Researcher: An exposed beta sheet mixes hydrophobic side chains, charged groups and backbone edges, and an antibody has to suit them all. That is the problem posed by this site on a DRBM domain-containing protein from Agaricomycetes.

The target is: MSSHYRMQLNNIVAQQRRALTYREVATGPKHDPLWTVAVYVNMVEFGRAVGKNLNATKEEAARQALALISQGY

The starting antibody Fv is: VH: EVQLVQSGAEVKEPGSSVKVSCKASGGTFRRYDISWVRQAPGQGLEWMGVIFPFNGGSNYAQKFQGRVTITADESTTTVYMELSSLRSDDTALYYCAREPGIVVDDGRLIELDSPWGQGTLVTVSS VL: AIRMTQSPSSLSASVGDRVTITCRASQSILFFLNWYQQKPGKAPKVLIYGASILHSGVPSRFSGSGSGTDFTLTISRLQPEDFATYYCQQDFGATWSFGGGTKVEIK

This is the structural model for those sequences.
Amino acid sequence: MSSHYRMQLNNIVAQQRRALTYREVATGPKHDPLWTVAVYVNMVEFGRAVGKNLNATKEEAARQALALISQGY
Amino acid sequence: EVQLVQSGAEVKEPGSSVKVSCKASGGTFRRYDISWVRQAPGQGLEWMGVIFPFNGGSNYAQKFQGRVTITADESTTTVYMELSSLRSDDTALYYCAREPGIVVDDGRLIELDSPWGQGTLVTVSS
Amino acid sequence: AIRMTQSPSSLSASVGDRVTITCRASQSILFFLNWYQQKPGKAPKVLIYGASILHSGVPSRFSGSGSGTDFTLTISRLQPEDFATYYCQQDFGATWSFGGGTKVEIK
């Protein structure tokens, strides 16, 4: 499981002087939550992922945001 | 454009249950949360709960925990809200609503167009 | 639960007036604050999301500001169609909360 997408996203967003925010929401039983993570660049959603592992879910959301930035967003 | 179309008005007896449907059309069903909000006559907006249709997860307001169940059917792009043990103070307009704002759809940013259903009047006779 | 305190609960104004409505959250909600307009017999209509982003098709006389706990909706030149009830709503966490509403009435 790669942890480098969040770091890459942080670096490029900071270089662009944009704000980066993660929103994390848990659903289901407290002992086995399902996480939804959304990533925002200057208050606009750039990625969203769902998963059982919070950190892996944040990585996938970050990967999606990087893909949008590479497309010129 | 995304539209939420709800089932028709209902008149219910105290102690019974009501199940209201909310059909999503013209957009992506799976990607974004659908909440249920009610408004009693002359009152403000009261959030009841949310479903995440993508994964089927739900969260409920503490006031409604144990009486409300929110479910989704992806094949018909429909969300349901069931409220049980009805009492007269459950008389209200019930709305389904999506989170407003910009969403990601197929590698593009799309602004949600119409995030609220038309409302369903549920009247509980006293 | 995150409480949203909205003020005033009602106000009277004339066409052309500048109207300001405030909303305070019981804890920081960053920018996750939406503003809605509701007319009698109609579903709420989104005006502003992300504290300050104007929804497409909403007139530019509407503006939102604030972050953290304190938020403001401003109508710069009130029009006849703006007489309605306005609600703030947070969508920061796993739950939503609404302010109590502000009814804007004709003076």

Modeller: Every structure and outcome here is a model's prediction, not an experimental result. Numbering runs sequentially along each chain rather than by an antibody scheme. Each mutant is made from, and compared with, the working design, meaning the best so far.

Researcher: Neither heavy-chain Thr28 nor light-chain Trp96 has a consistent target contact. Evaluate heavy-chain T28N + light-chain W96Y: is the predicted binder better, worse or equivalent?

Modeller: Better in the prediction, and both changes carry forward. Light-chain Tyr96 hydrogen-bonds to target Arg23, while heavy-chain Asn28 stays uninvolved. Heavy-chain Ile102 gains a backbone-to-backbone hydrogen bond with target Glu45, and neighbouring Val103 rests against that glutamate, though heavy-chain Glu99 loses its salt bridges to target Arg23 and Arg48. The smaller ring probably fits better beside Arg23, but neither change is isolated.

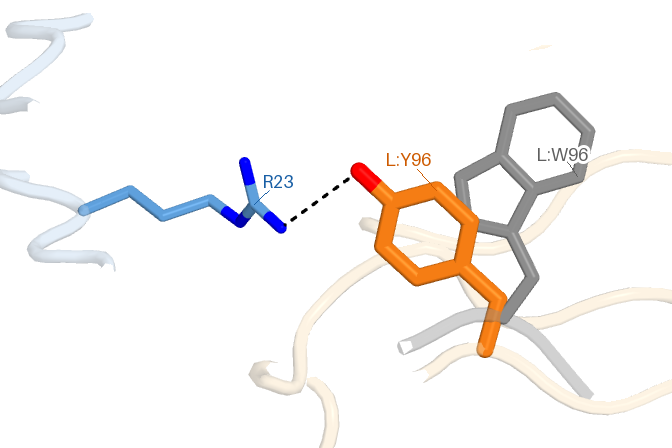
Light-chain W96Y beside target Arg23, with the old side chain gray, the new one orange and the target blue. Throughout, dashed lines are the polar contacts of just the one model drawn; the description keeps to bonds found in a majority of the models.

Researcher: In CDR-H3, heavy-chain Val104 lies against target Phe46 and Leu68, while heavy-chain Asp105 has no lasting contact. Does V104I + D105A weaken or strengthen modelled binding?

Modeller: It strengthens predicted binding and becomes the working design. Heavy-chain Ile104 also reaches target Val44 and Tyr73 and pairs backbones with Glu45. The backbones of heavy-chain Gly107 and Arg108 hydrogen-bond to that tyrosine, while heavy-chain Leu109 leaves target Phe46, Leu68 and Tyr73. Isoleucine plausibly fills this hydrophobic patch better, though the alanine may contribute without a direct contact.

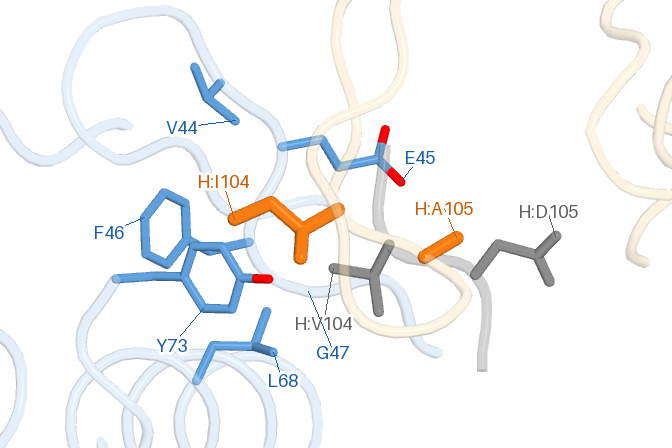
Heavy-chain V104I + D105A with target Val44, Glu45, Phe46, Leu68 and Tyr73.

Researcher: In CDR-H2, heavy-chain Phe52 covers target Val25 and Thr27, and heavy-chain Gly57 grazes that threonine. What does F52I + G57T do to predicted binding?

Modeller: It weakens it in the model, so neither change stays. Heavy-chain Thr57 contacts and hydrogen-bonds to target Thr27, and heavy-chain Phe54 gains target Ala49, but the isoleucine only brushes target Val25 and Thr36. The gains apparently cannot replace a broad ring on the sheet.

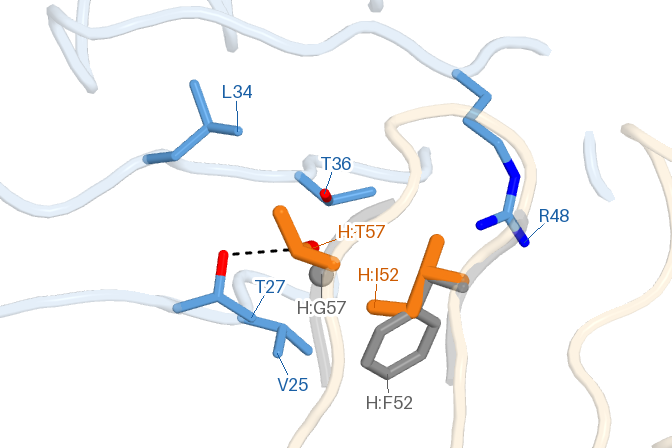
Heavy-chain F52I + G57T with target Val25, Thr27 and Thr36.

Researcher: Heavy-chain Val103 leans on target Glu45, and heavy-chain Ile104 fills the hydrophobic patch while bonding to that glutamate's backbone. Evaluate V103P + I104V: better, worse or equivalent?

Modeller: A far worse predicted binder, and it is dropped. No reliable bound arrangement emerges, so contacts cannot explain it. Proline restricts the backbone and removes an amide hydrogen, which might disturb the loop's pairing with the target strand.

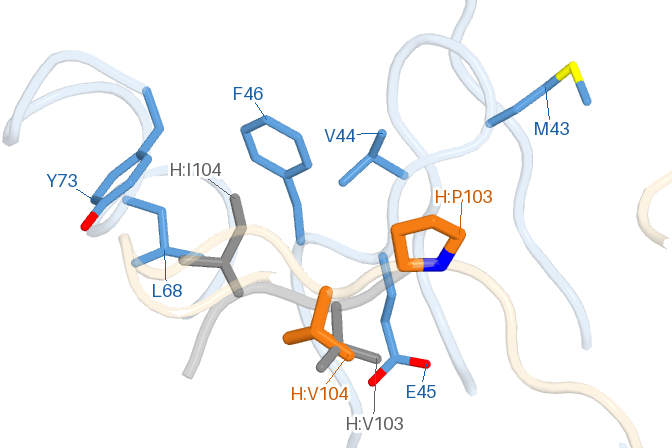
Heavy-chain V103P + I104V with target Val44, Glu45, Phe46, Leu68 and Tyr73.

Researcher: Heavy-chain Asn55 meets target Leu34 and Val50 and hydrogen-bonds to Thr36. Light-chain Phe31 touches target Thr21, Tyr40 and Met43, and the light-chain Phe92 backbone bonds to target Arg23. Does heavy-chain N55D + light-chain F31I + F92Y weaken or strengthen computed binding?

Modeller: It greatly weakens predicted binding, and the working design stands. The model cannot place this mutant with confidence. Putting a charge beside hydrophobic residues could be costly, but any of the changes might be responsible.

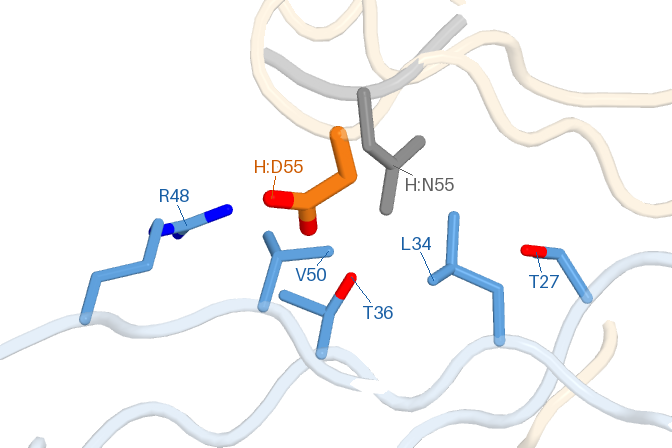
Heavy-chain N55D, laid onto the earlier design's pose, near target Leu34, Thr36 and Val50.

Researcher: Light-chain Ser52 skims target Met43, and light-chain Tyr96 hydrogen-bonds to target Arg23. What does S52N + Y96W do in the model?

Modeller: Predicted binding weakens sharply, so both are discarded. Neither new residue holds a target contact. Target Arg23 regains its salt bridge with heavy-chain Glu99 but loses its bonds to the light-chain Phe92 and Gly93 backbones. Together with the first mutant, this suggests that tryptophan here keeps the arginine from settling against CDR-L3.

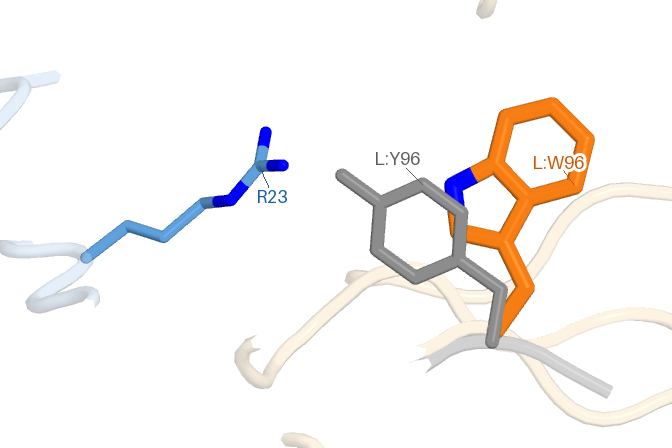
Light-chain Y96W beside target Arg23.

Researcher: Heavy-chain Ile104 touches target Val44, Phe46, Leu68 and Tyr73, and the heavy-chain Gly107 backbone bonds to that tyrosine. Evaluate I104V + G107P: better, worse or equivalent?

Modeller: A worse binder by prediction, and not kept. Backbone hydrogen bonds survive at both positions, but the valine no longer reaches target Val44. That fits a preference for isoleucine's extra carbon, although proline may have its own cost.

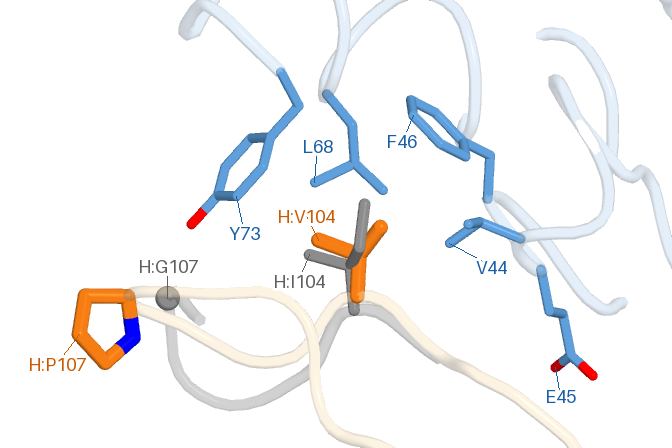
Heavy-chain I104V + G107P with target Val44, Glu45, Phe46, Leu68 and Tyr73.

Researcher: Light-chain Phe92 engages target Arg23 through its own backbone. Does F92W weaken or strengthen modelled binding?

Modeller: It strengthens predicted binding and joins the working design. Light-chain Trp92 keeps the hydrogen bond and now lies against target Thr21 and Arg23. This lone change earns the credit, probably because the larger ring covers more of the strand.

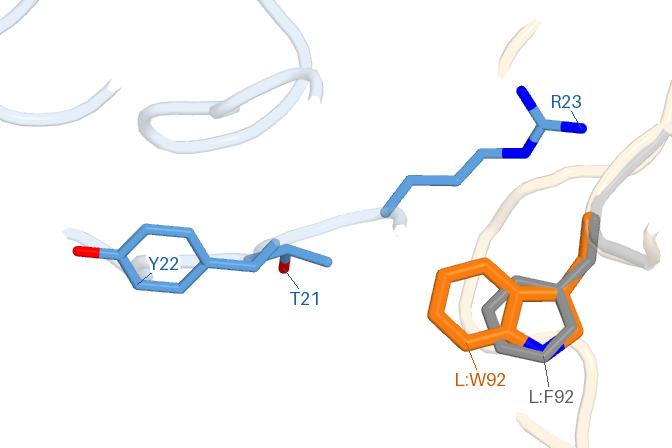
Light-chain F92W with target Thr21, Tyr22 and Arg23.

Researcher: Heavy-chain Ser58 makes only glancing contact with target Thr27. What does S58A do?

Modeller: Nothing notable; predicted binding holds steady, and serine stays. Alanine's contact is just as marginal, so the hydroxyl seems to contribute little.

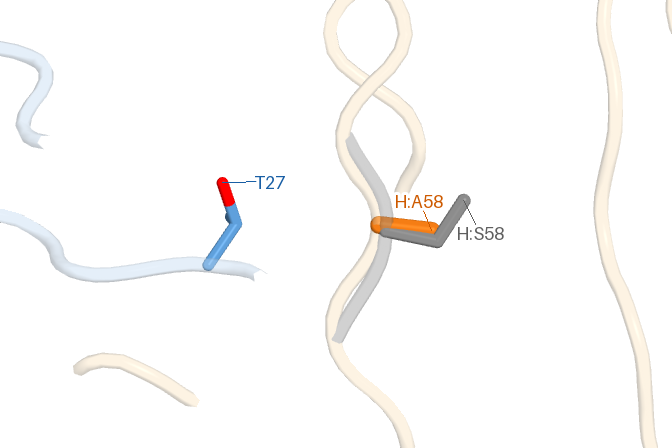
Heavy-chain S58A beside target Thr27.

Researcher: The light-chain Gly93 backbone hydrogen-bonds to target Arg23. Evaluate G93D: better, worse or equivalent?

Modeller: A worse predicted binder, so glycine remains. The aspartate loses that bond and hardly meets the arginine, despite their opposite charges. Glycine may permit a loop shape that aims the backbone at it.

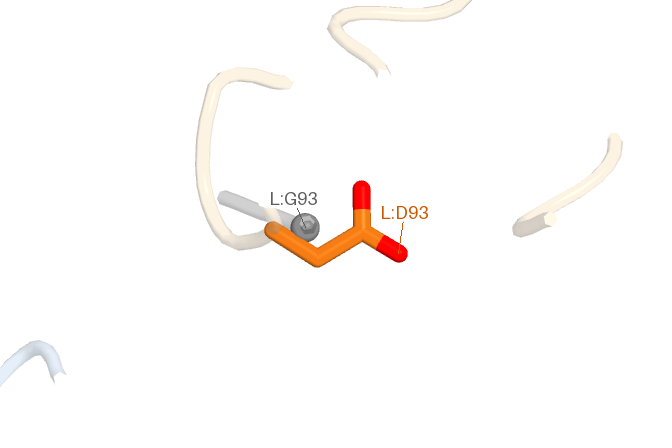
Light-chain G93D, with no target residue close enough to be drawn.

Researcher: Light-chain Ala94 just reaches target Val25. Does A94Y weaken or strengthen computed binding?

Modeller: It weakens it in the prediction and is left behind. The tyrosine adds contact with target Glu24 and Val25, so the contacts do not explain the loss.

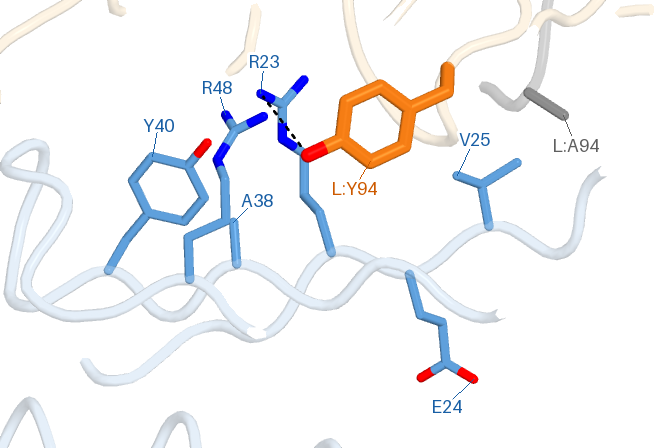
Light-chain A94Y with target Arg23, Glu24 and Val25.

Researcher: Heavy-chain Ile104 occupies the hydrophobic patch, while light-chain Leu30 brushes target Thr21. What does heavy-chain I104S + light-chain L30F do?

Modeller: It weakens predicted binding greatly, and neither is kept. The serine only grazes target Val44 and Glu45, and the new phenylalanine finds no stable contact. Heavy-chain Arg108 loses its bond to target Tyr73, and light-chain Phe32 loses target Thr21. The likeliest cause is that a small polar side chain leaves the patch uncovered.

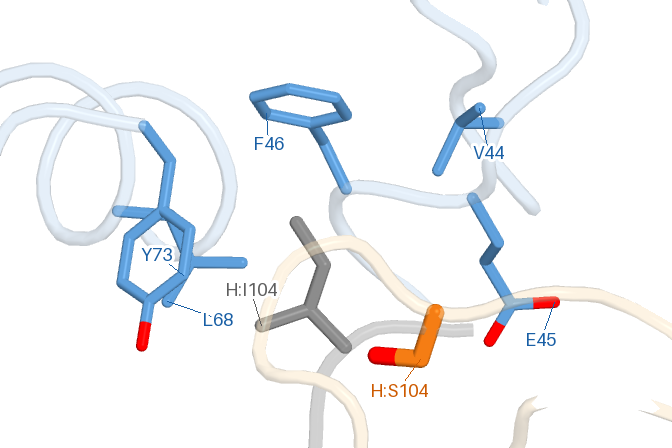
Heavy-chain I104S with target Val44, Glu45, Phe46, Leu68 and Tyr73.

Researcher: Light-chain Ile53 rests on target Met43, and the light-chain Asp91 backbone bonds to target Arg23. Evaluate I53K + D91T: better, worse or equivalent?

Modeller: Equivalent in the prediction, so the working design is unchanged. Both contacts persist, presumably because lysine offers a hydrocarbon stem and threonine the same backbone. Light-chain Tyr96 loses its hydrogen bond to target Arg23 without evident net cost.

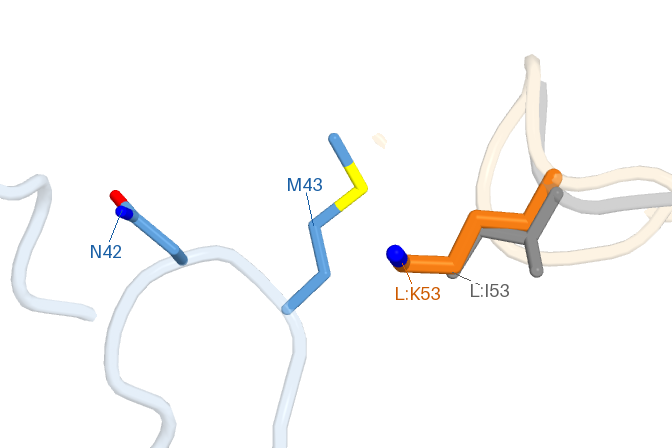
Light-chain I53K with target Asn42 and Met43.

Researcher: Light-chain Leu30 skims target Thr21, light-chain Phe31 contacts target Tyr40 and Met43, and light-chain Tyr96 hydrogen-bonds to target Arg23. Does L30H + F31L + Y96F weaken or strengthen modelled binding?

Modeller: It strengthens predicted binding, and all three carry forward. On the light chain, His30 has no persistent contact, Leu31 retains only target Met43, and Phe32 gains that methionine as Ile53 loses it. Light-chain Phe96 lies against target Arg23, suggesting that ring size matters more than the hydroxyl. No single change can be credited.

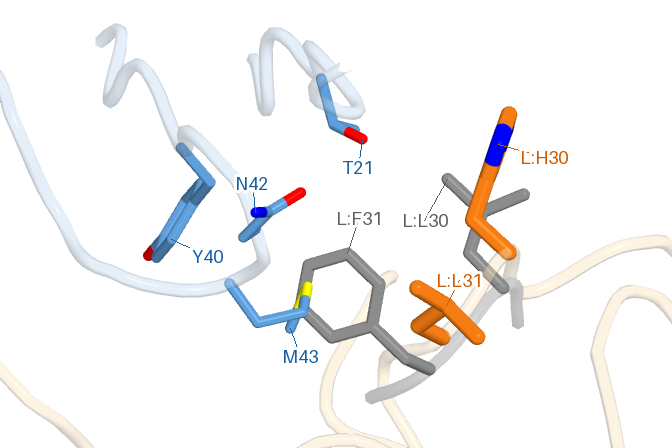
Light-chain L30H + F31L with target Thr21, Tyr40, Asn42 and Met43.

Researcher: Heavy-chain Ile102 touches target Val44 and pairs backbones with Glu45, while the light-chain Asp91 backbone bonds to target Arg23. What does heavy-chain I102L + light-chain D91H do?

Modeller: Nothing notable; computed binding holds steady, and neither is adopted. Both positions keep their contacts. Heavy-chain Ile104 regains a backbone bond with target Glu45 that has lapsed in the working design, while target Arg23 loses its bond to light-chain Trp92 and its contact with light-chain Phe96. These shifts may cancel.

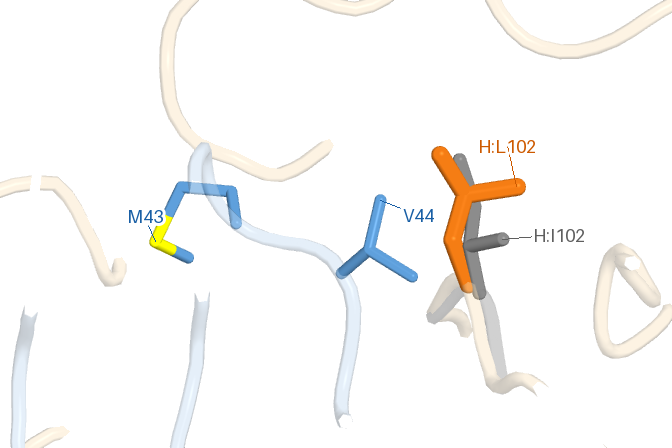
Heavy-chain I102L with target Met43 and Val44.

Researcher: Which design is best overall?

Modeller: The one carrying heavy-chain T28N + V104I + D105A and light-chain L30H + F31L + F92W + W96F. It is predicted to bind far better than the start, with a confidently modelled interface.

Its sequence is: VH: EVQLVQSGAEVKEPGSSVKVSCKASGGNFRRYDISWVRQAPGQGLEWMGVIFPFNGGSNYAQKFQGRVTITADESTTTVYMELSSLRSDDTALYYCAREPGIVIADGRLIELDSPWGQGTLVTVSS VL: AIRMTQSPSSLSASVGDRVTITCRASQSIHLFLNWYQQKPGKAPKVLIYGASILHSGVPSRFSGSGSGTDFTLTISRLQPEDFATYYCQQDWGATFSFGGGTKVEIK

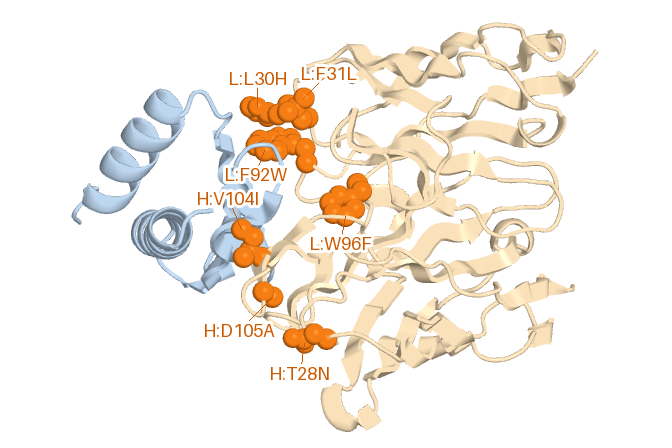
The final complex, with the target pale blue, the binder pale orange and side chains that differ from the start as orange spheres.

Researcher: What does this target want from a binder?

Modeller: The predictions favor isoleucine at heavy-chain 104, covering target Val44, Phe46, Leu68 and Tyr73, with an aliphatic residue at heavy-chain 102 pairing backbones with target Glu45. Around target Arg23, they favor backbone hydrogen bonds from light-chain 91 to 93, with tryptophan at 92, glycine at 93 and phenylalanine or tyrosine at 96. The side chain at light-chain 91 appears tolerant of change. They also favor keeping heavy-chain Phe52 over target Val25 and Thr27 and, less certainly, neutral heavy-chain Asn55 beside target Thr36.

They disfavor aspartate at light-chain 93 and tyrosine at light-chain 94. From combined changes, they also caution against a smaller or polar residue at heavy-chain 104, proline at heavy-chain 103 and tryptophan at light-chain 96. Overall, they favor well-fitted hydrophobic side chains and intact backbone hydrogen bonds over simply adding bulk or opposite charge.